# Minibinder design against holo-[acyl-carrier-protein] synthase

The target is holo-[acyl-carrier-protein] synthase from Eubacteriales.

Target sequence: MDITDVFRFEKKLDGSNSAFFNKCFTEDEIRYCESATLLTKKAERYAARFAAKEAVGKALGTGLMSEGVGMQDIEVIKDDRGTPSVKLTGGALAHAEKIGMSSVSISLSHDGGMAGAYCVMLTEK

Starting binder: GSIDIDISLLGDVESAELYVEELPDGFIRIELEIKRNGKKKRVIVVAPSSKSQLEKVLEKLKEALKQ

Structure prediction before any mutation:
Amino acid sequence: MDITDVFRFEKKLDGSNSAFFNKCFTEDEIRYCESATLLTKKAERYAARFAAKEAVGKALGTGLMSEGVGMQDIEVIKDDRGTPSVKLTGGALAHAEKIGMSSVSISLSHDGGMAGAYCVMLTEK
Amino acid sequence: GSIDIDISLLGDVESAELYVEELPDGFIRIELEIKRNGKKKRVIVVAPSSKSQLEKVLEKLKEALKQ
Repeated sequence: MDITDVFRFEKKLDGSNSAFFNKCFTEDEIRYCESATLLTKKAERYAARFAAKEAVGKALGTGLMSEGVGMQDIEVIKDDRGTPSVKLTGGALAHAEKIGMSSVSISLSHDGGMAGAYCVMLTEK
Repeated sequence: GSIDIDISLLGDVESAELYVEELPDGFIRIELEIKRNGKKKRVIVVAPSSKSQLEKVLEKLKEALKQ
């Protein structure tokens, strides 16, 4: 689980840090996070997605911002049942294909002002 | 760090290798590589290294091994 402080995201939202959000999150992720009315809830949604991107990057073995894997290449989405999952594009997808990834899943959590995620990834050679 | 995993669930596997790595920011990366029927599969879990999360990781590894 990649742990992220929700309060830190609250401060970024108050501080007009649009460049940070546009660099790290896709338009669809921003739309979802911003659909909440309370600042604390927006921050929680962003923090959870940031944690998920970190966890997936660590599972790929590359981390973020290396080997062509950007923050937006790992997008948190919801499936038809509302369950969080990830969509890989660009460098993340290319790397996942090279290592033979057959599935990836995430779990999001928050408690006590902290957001977290963990990742389970299966690969076949 | 090391984690004890009950490998009796592996049953019909040809080989199994477990790799555990503590990450600098309080995470643990666990990789279980299994060879079965000439094919290799890997289960990779990244989770926080807290005691409660490690228990969840072990449950996920057990589920993956049953498949």

All structures and binding effects here are model predictions, and experiments might show otherwise.

## Step 1: Glu33Gln, Gln53Ile

With Glu33Gln and Gln53Ile in the binder, binding is expected to stay level with the parent sequence, the best design so far. Position 33 makes no lasting contact either way, and Ile53 gives up a faint contact with target Tyr118. Neither mutation is kept.

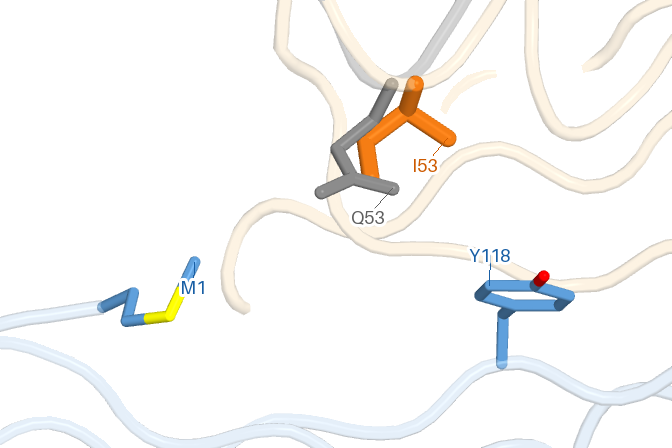
Gln53Ile near target Met1 and Tyr118, with the old side chain gray, the new one orange and target residues blue. Throughout, dashed lines are the polar contacts of just the one model drawn; the description keeps to bonds found in a majority of the models.

## Step 2: Lys40His, Arg42Tyr, Gln53Phe

If Lys40His, Arg42Tyr and Gln53Phe are applied, predicted binding stays flat. Positions 40 and 42, on the binder's third strand, retain their backbone hydrogen bonds to target Lys125 and Thr123. Tyr42 removes a like charge near the former but loses a side-chain hydrogen bond to the latter. In the helix, Phe53 rests against target Met1 and Tyr118, while binder Phe27 leaves target Met1 and Asp2. These trades may cancel, and the parent sequence stands.

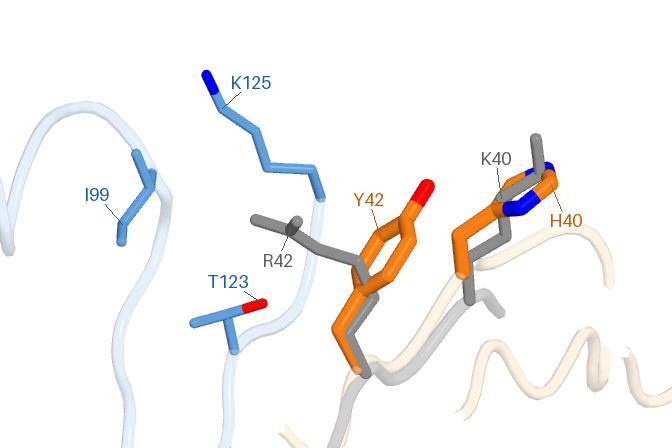
Arg42Tyr and Lys40His with target Ile99, Thr123 and Lys125.

## Step 3: Val43Phe, Ile44Phe, Ala47Tyr, Lys60Ile

Against the parent sequence, this variant is predicted to bind more weakly and is dropped. Originally, Val43 meets target Leu122, Ile44 meets target Ala59 and Met121, and Ala47 and Lys60 both meet target Tyr118. The variant cannot be placed reliably. Three new aromatic rings may crowd the pairing strand, but no single mutation can be blamed.

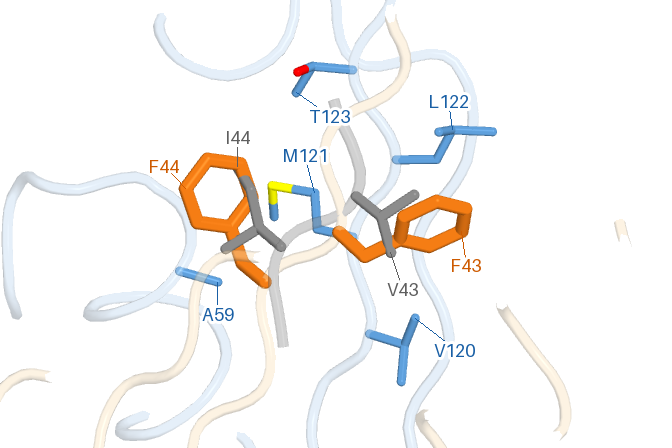
Ile44Phe and Val43Phe with target Ala59, Met121 and Leu122.

## Step 4: Phe27Trp, Ile28Val, Val46Gly, Leu54Ile

Applied together, these mutations are predicted to be neutral, and none is kept. On the second strand, Trp27 trades phenylalanine's contacts with target Met1, Asp2 and Ile3 for the target helix at Glu54, Ala55 and Lys58. Gly46 preserves the backbone bond to target Cys119 but loses valine's packing against target Lys58 and Ala59, possibly offsetting a gain. Positions 28 and 54 stay out of contact.

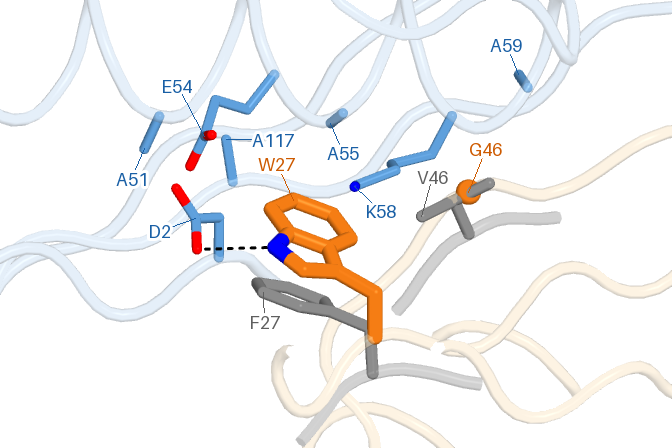
Phe27Trp and Val46Gly with target Glu54, Ala55, Lys58 and Ala59.

## Step 5: Lys40Arg, Lys41Arg

For Lys40Arg with Lys41Arg, the computed effect is neutral. Arg40 retains the backbone bond to target Lys125, and Arg41 turns simple packing against target Glu124 into a salt bridge. Competition from water may limit that bridge's value. The parent sequence is unchanged.

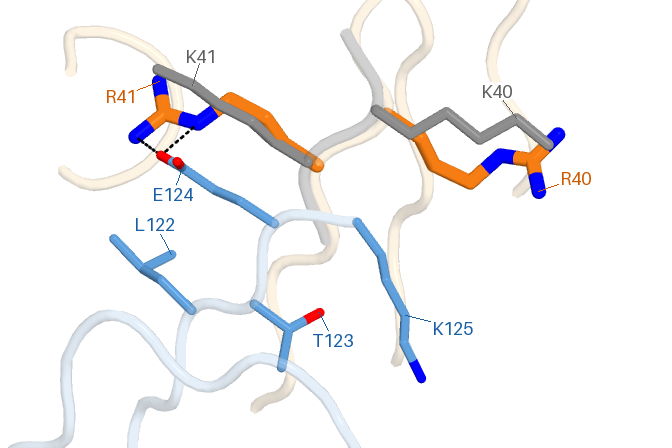
Lys40Arg and Lys41Arg with target Glu124 and Lys125.

## Step 6: Ile44Thr, Val45Asp

Once Ile44Thr and Val45Asp are introduced, binding is expected to fall sharply, and both are discarded. In the parent sequence, Ile44 lies against target Ala59 and Met121, and Val45 against target Val120. No dependable bound structure emerges for the variant. The likely cause is the cost of burying polar groups, especially a charge, against nonpolar side chains.

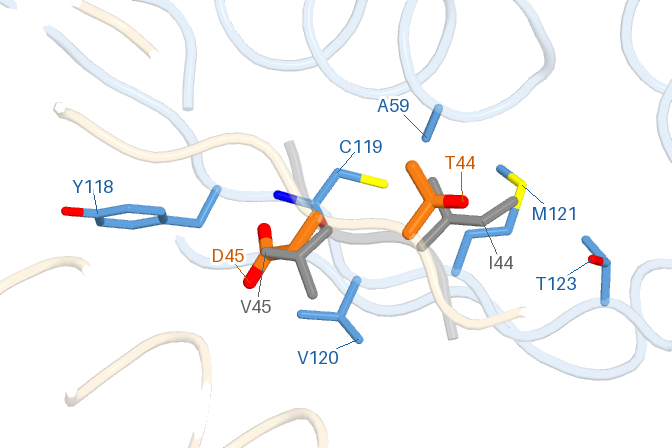
Ile44Thr and Val45Asp with target Ala59, Val120 and Met121.

## Step 7: Phe27Ile, Lys41Asn

If the binder takes Phe27Ile and Lys41Asn, modelled binding holds steady. Ile27 still meets target Met1 and Asp2, Asn41 only grazes target Thr123 and Glu124, and binder Asp25 loses its salt bridge to target Lys58. That bridge therefore seems dispensable. Neither mutation carries forward.

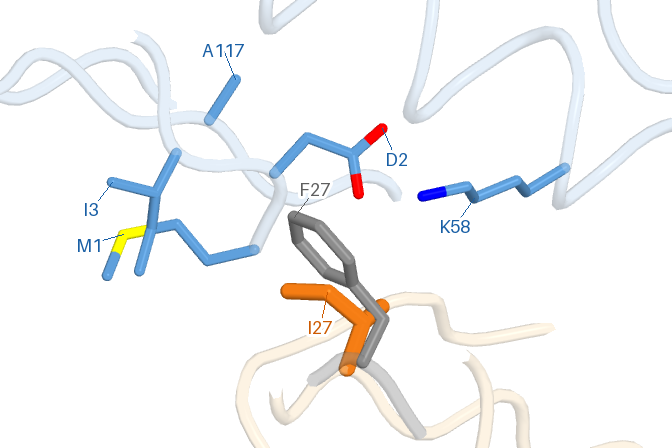
Phe27Ile with target Met1, Asp2 and Ile3.

## Step 8: Asp25Glu, Phe27Trp, Val46Gly

Compared with the parent sequence, this combination is predicted to be equivalent and is set aside. Trp27 again reaches the target helix as Gly46 gives up packing there. In the loop, Glu25 loses the bridge to target Lys58 and sits near target Glu54, a like charge. Binder Gln53 gains a hydrogen bond to target Ser109, with no evident net benefit.

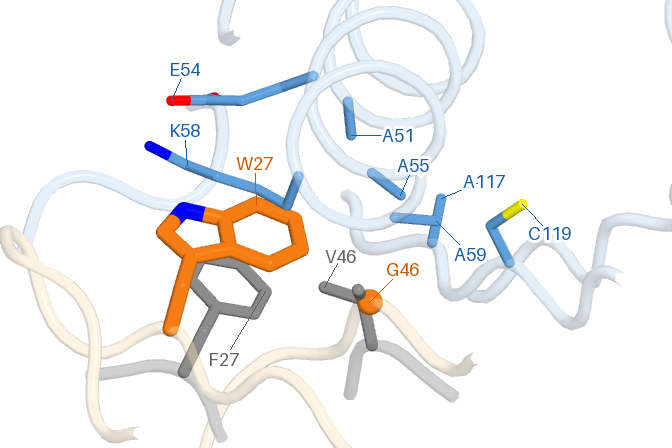
Phe27Trp and Val46Gly with target Ala55, Lys58 and Cys119.

## Step 9: Gly26Asn, Phe27Trp, Val57Ala

Applied to this binder, Gly26Asn, Phe27Trp and Val57Ala are predicted to be highly beneficial. Trp27 settles against target Ala55 and Lys58, this time with binder Val46 intact, and Asn26 brushes target Asp2. Ala57 meets target Tyr118, which valine did not steadily do.

The smaller side chain may let the binder helix sit closer, since its Gln53 gains a hydrogen bond to target Ser109 and its Ala64 reaches target Leu122. Binder Asp25 loses its salt bridge. No mutation can be credited alone, and all three enter the parent sequence.

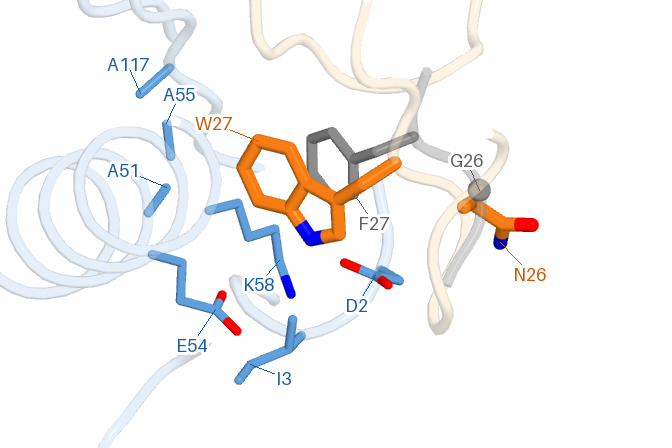
Phe27Trp and Gly26Asn with target Asp2, Ala55 and Lys58.

## Step 10: Asp25Glu, Val46Ala

The predicted effect of Asp25Glu with Val46Ala is neutral, so neither is adopted. Unlike glycine, Ala46 retains packing against the target helix, at Ala55, Lys58 and Ala59, which suggests that a methyl group suffices. Glu25 again lies near target Glu54.

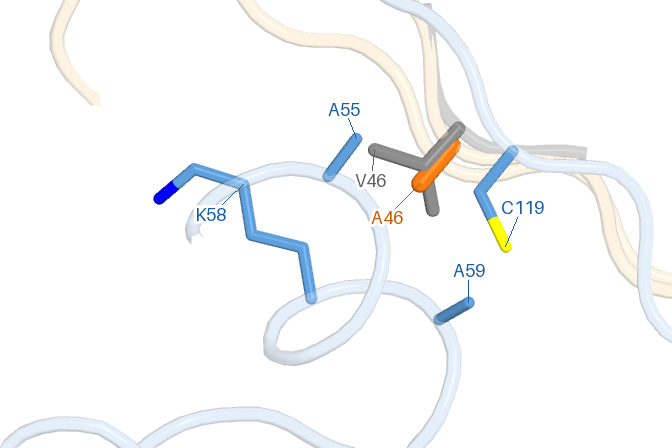
Val46Ala with target Ala55, Lys58, Ala59 and Cys119.

## Step 11: Lys41Arg, Ser50Asp, Lys56Glu, Leu61Met

With these mutations in place, binding is expected to increase. Where Lys41 made only glancing contact, Arg41 lies along target Leu122 and forms a salt bridge with target Glu124. Glu56 adds a hydrogen bond to the existing packing against target Tyr118. Met61 skims target Val120, Asp50 stays clear, and binder Arg42 loses its side-chain bond to target Thr123.

The new polar contacts plausibly explain the gain, although the same bridge brought none in step 5. All four mutations join the parent sequence.

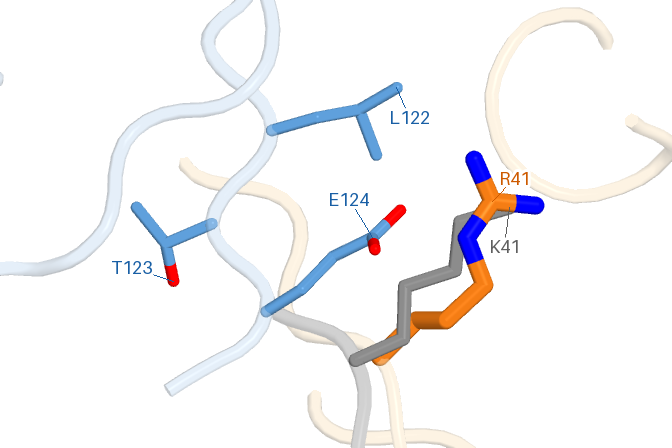
Lys41Arg with target Leu122, Thr123 and Glu124.

## Step 12: Arg29His, Gln53Ala, Glu56Arg, Lys60Pro

If this set is applied, predicted binding goes down. His29 loses arginine's hydrogen bonds to the target backbone at Lys58 and Ala59, Ala53 loses the bond to target Ser109, and Arg56 leaves target Tyr118. Pro60 hardly reaches that ring and may distort the binder helix. Any of these could contribute, and the set is rejected.

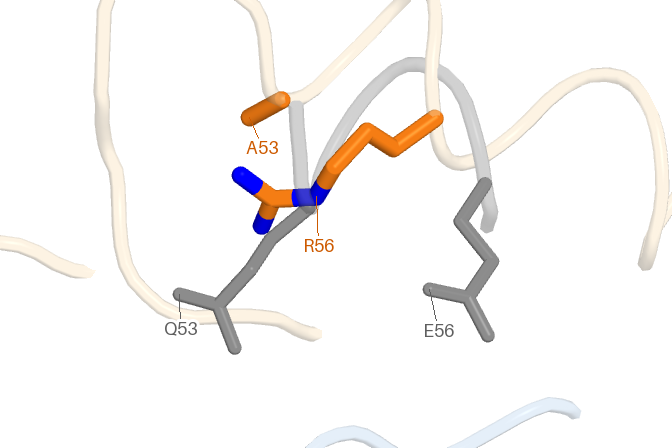
Gln53Ala and Glu56Arg, with the old binder overlaid on the new pose and no target residue near enough to draw.

## Step 13: Asp25Glu, Ala64Val

Relative to the parent sequence, Asp25Glu with Ala64Val gives stronger predicted binding. Val64 spans target Val120 and Leu122, where alanine reached only the latter. Binder Lys60 also gains target Val120, and binder Trp27 gains target Ile3. Glu25 makes only marginal contact and appeared earlier in neutral variants, so fuller hydrophobic packing at 64 is the likelier cause. Both mutations are kept.

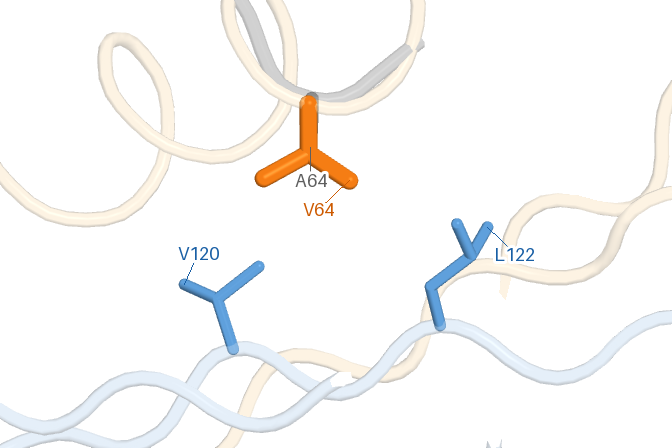
Ala64Val with target Val120 and Leu122.

## Step 14: Lys40Arg, Val46Ala, Gln53Leu

In this binder, Lys40Arg, Val46Ala and Gln53Leu are predicted to be neutral. Ala46 again preserves valine's contacts, although binder Trp27 loses target Ile3. Arg40 sheds only faint contacts, and Leu53, like the glutamine it replaces, just skims target Ser109 and Tyr118. The parent sequence stands.

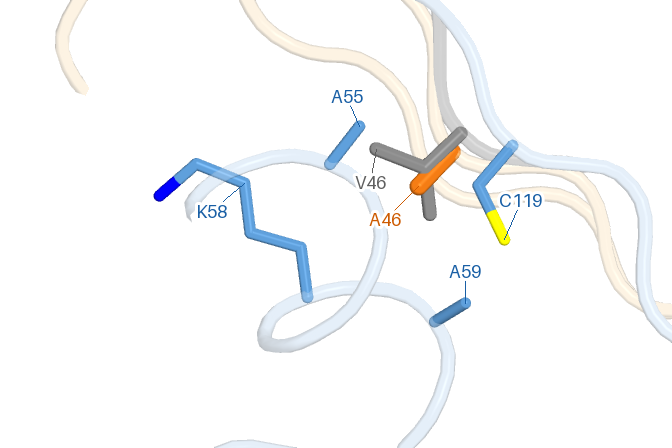
Val46Ala beside target Ala55, Lys58, Ala59 and Cys119.

## Step 15: Glu25Val, Trp27Asp, Val46Phe, Glu56Lys

The computed effect of this group is strongly unfavorable, and it is discarded. Asp27 forfeits tryptophan's packing against target Ile3, Ala55 and Lys58. Phe46 retains its backbone bond but loses target Ala59, Lys56 loosens from target Tyr118, and Val25 makes no lasting contact. Binder Leu23 and Arg29 also lose contacts with the target helix, suggesting that the fit over this whole patch deteriorates.

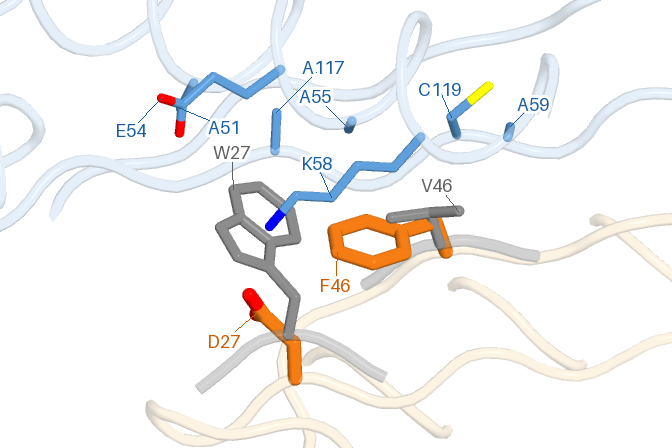
Val46Phe and Trp27Asp with target Glu54, Ala55, Lys58 and Ala59.

## Step 16: Ile44Val, Glu56Lys, Lys60Tyr, Val64Ala

Once these mutations are made, binding is expected to decrease. Val44 and Lys56 retain their positions' contacts, while Tyr60 trades target Tyr118 for packing and a hydrogen bond at target Ser105. Ala64 largely withdraws from target Val120 and Leu122, and binder Arg41 loses its packing and salt bridge. Poorer coverage around target Leu122 may be responsible. Nothing is carried forward.

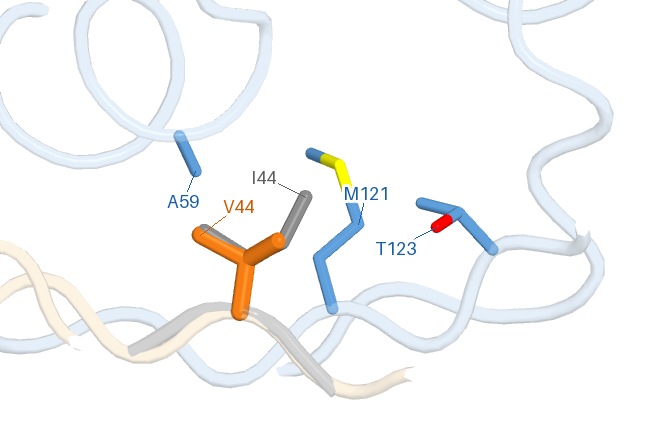
Ile44Val with target Ala59, Met121 and Thr123.

## Step 17: Arg29Phe, Val45Ile, Pro48Asp, Gln53Arg

If the binder takes this set, modelled binding drops, so it is not retained. Ile45 still meets target Val120, Asp48 gains hydrogen bonds to the backbone of target Ala117, and Arg53 bonds to target Ser109. However, Phe29 cannot donate arginine's hydrogen bonds to target Lys58 and Ala59, and binder Leu23 leaves target Lys58. These losses may outweigh the additions.

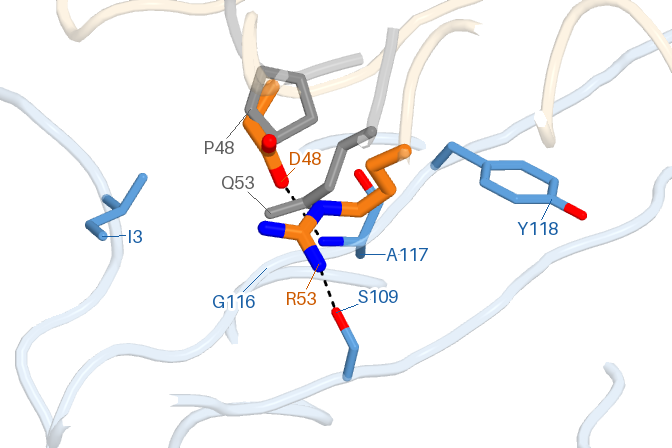
Gln53Arg and Pro48Asp with target Ser109, Gly116 and Ala117.

## The final design and what the target wants

The best design comes from step 13 and is predicted to bind far better than the start, with a confidently modelled interface. It carries Asp25Glu, Gly26Asn, Phe27Trp, Lys41Arg, Ser50Asp, Lys56Glu, Val57Ala, Leu61Met and Ala64Val.

Final binder: GSIDIDISLLGDVESAELYVEELPENWIRIELEIKRNGKKRRVIVVAPSDKSQLEEALEKMKEVLKQ

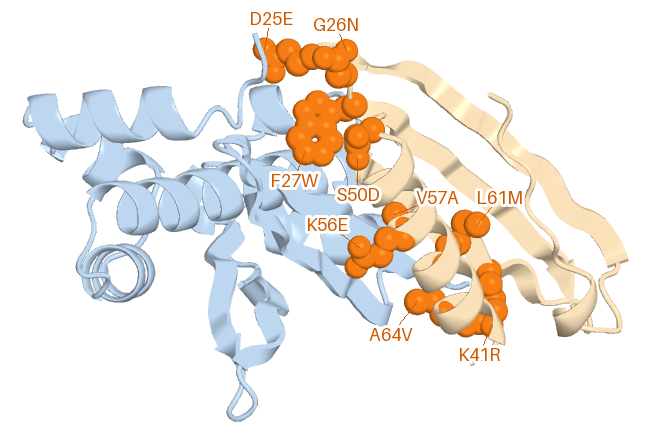
The final complex, with the target pale blue, the binder pale orange and side chains that differ from the start as orange spheres.

The predictions favor a binder strand that pairs through its backbone at 42, 44 and 46 with target Thr123, Met121 and Cys119. Modest aliphatic side chains suit it: isoleucine at 44, valine at 45, and valine or alanine at 46. Binder Arg41 adds a salt bridge to target Glu124.

Over the target helix, they favor tryptophan at binder position 27, supported by Leu23, and arginine at 29 to donate hydrogen bonds to the target backbone. Across target Tyr118, Val120 and Leu122, they favor a binder helix presenting Glu56, a small Ala57, a long Lys60 and a hydrophobic Val64. Positions 40 and 53 appear tolerant.

Because the mutations came in groups, the warnings are inferences. The predictions argue against aromatic crowding along the pairing strand, polar or charged residues at 44 and 45, aspartate at 27, proline within the helix, and giving up Arg29.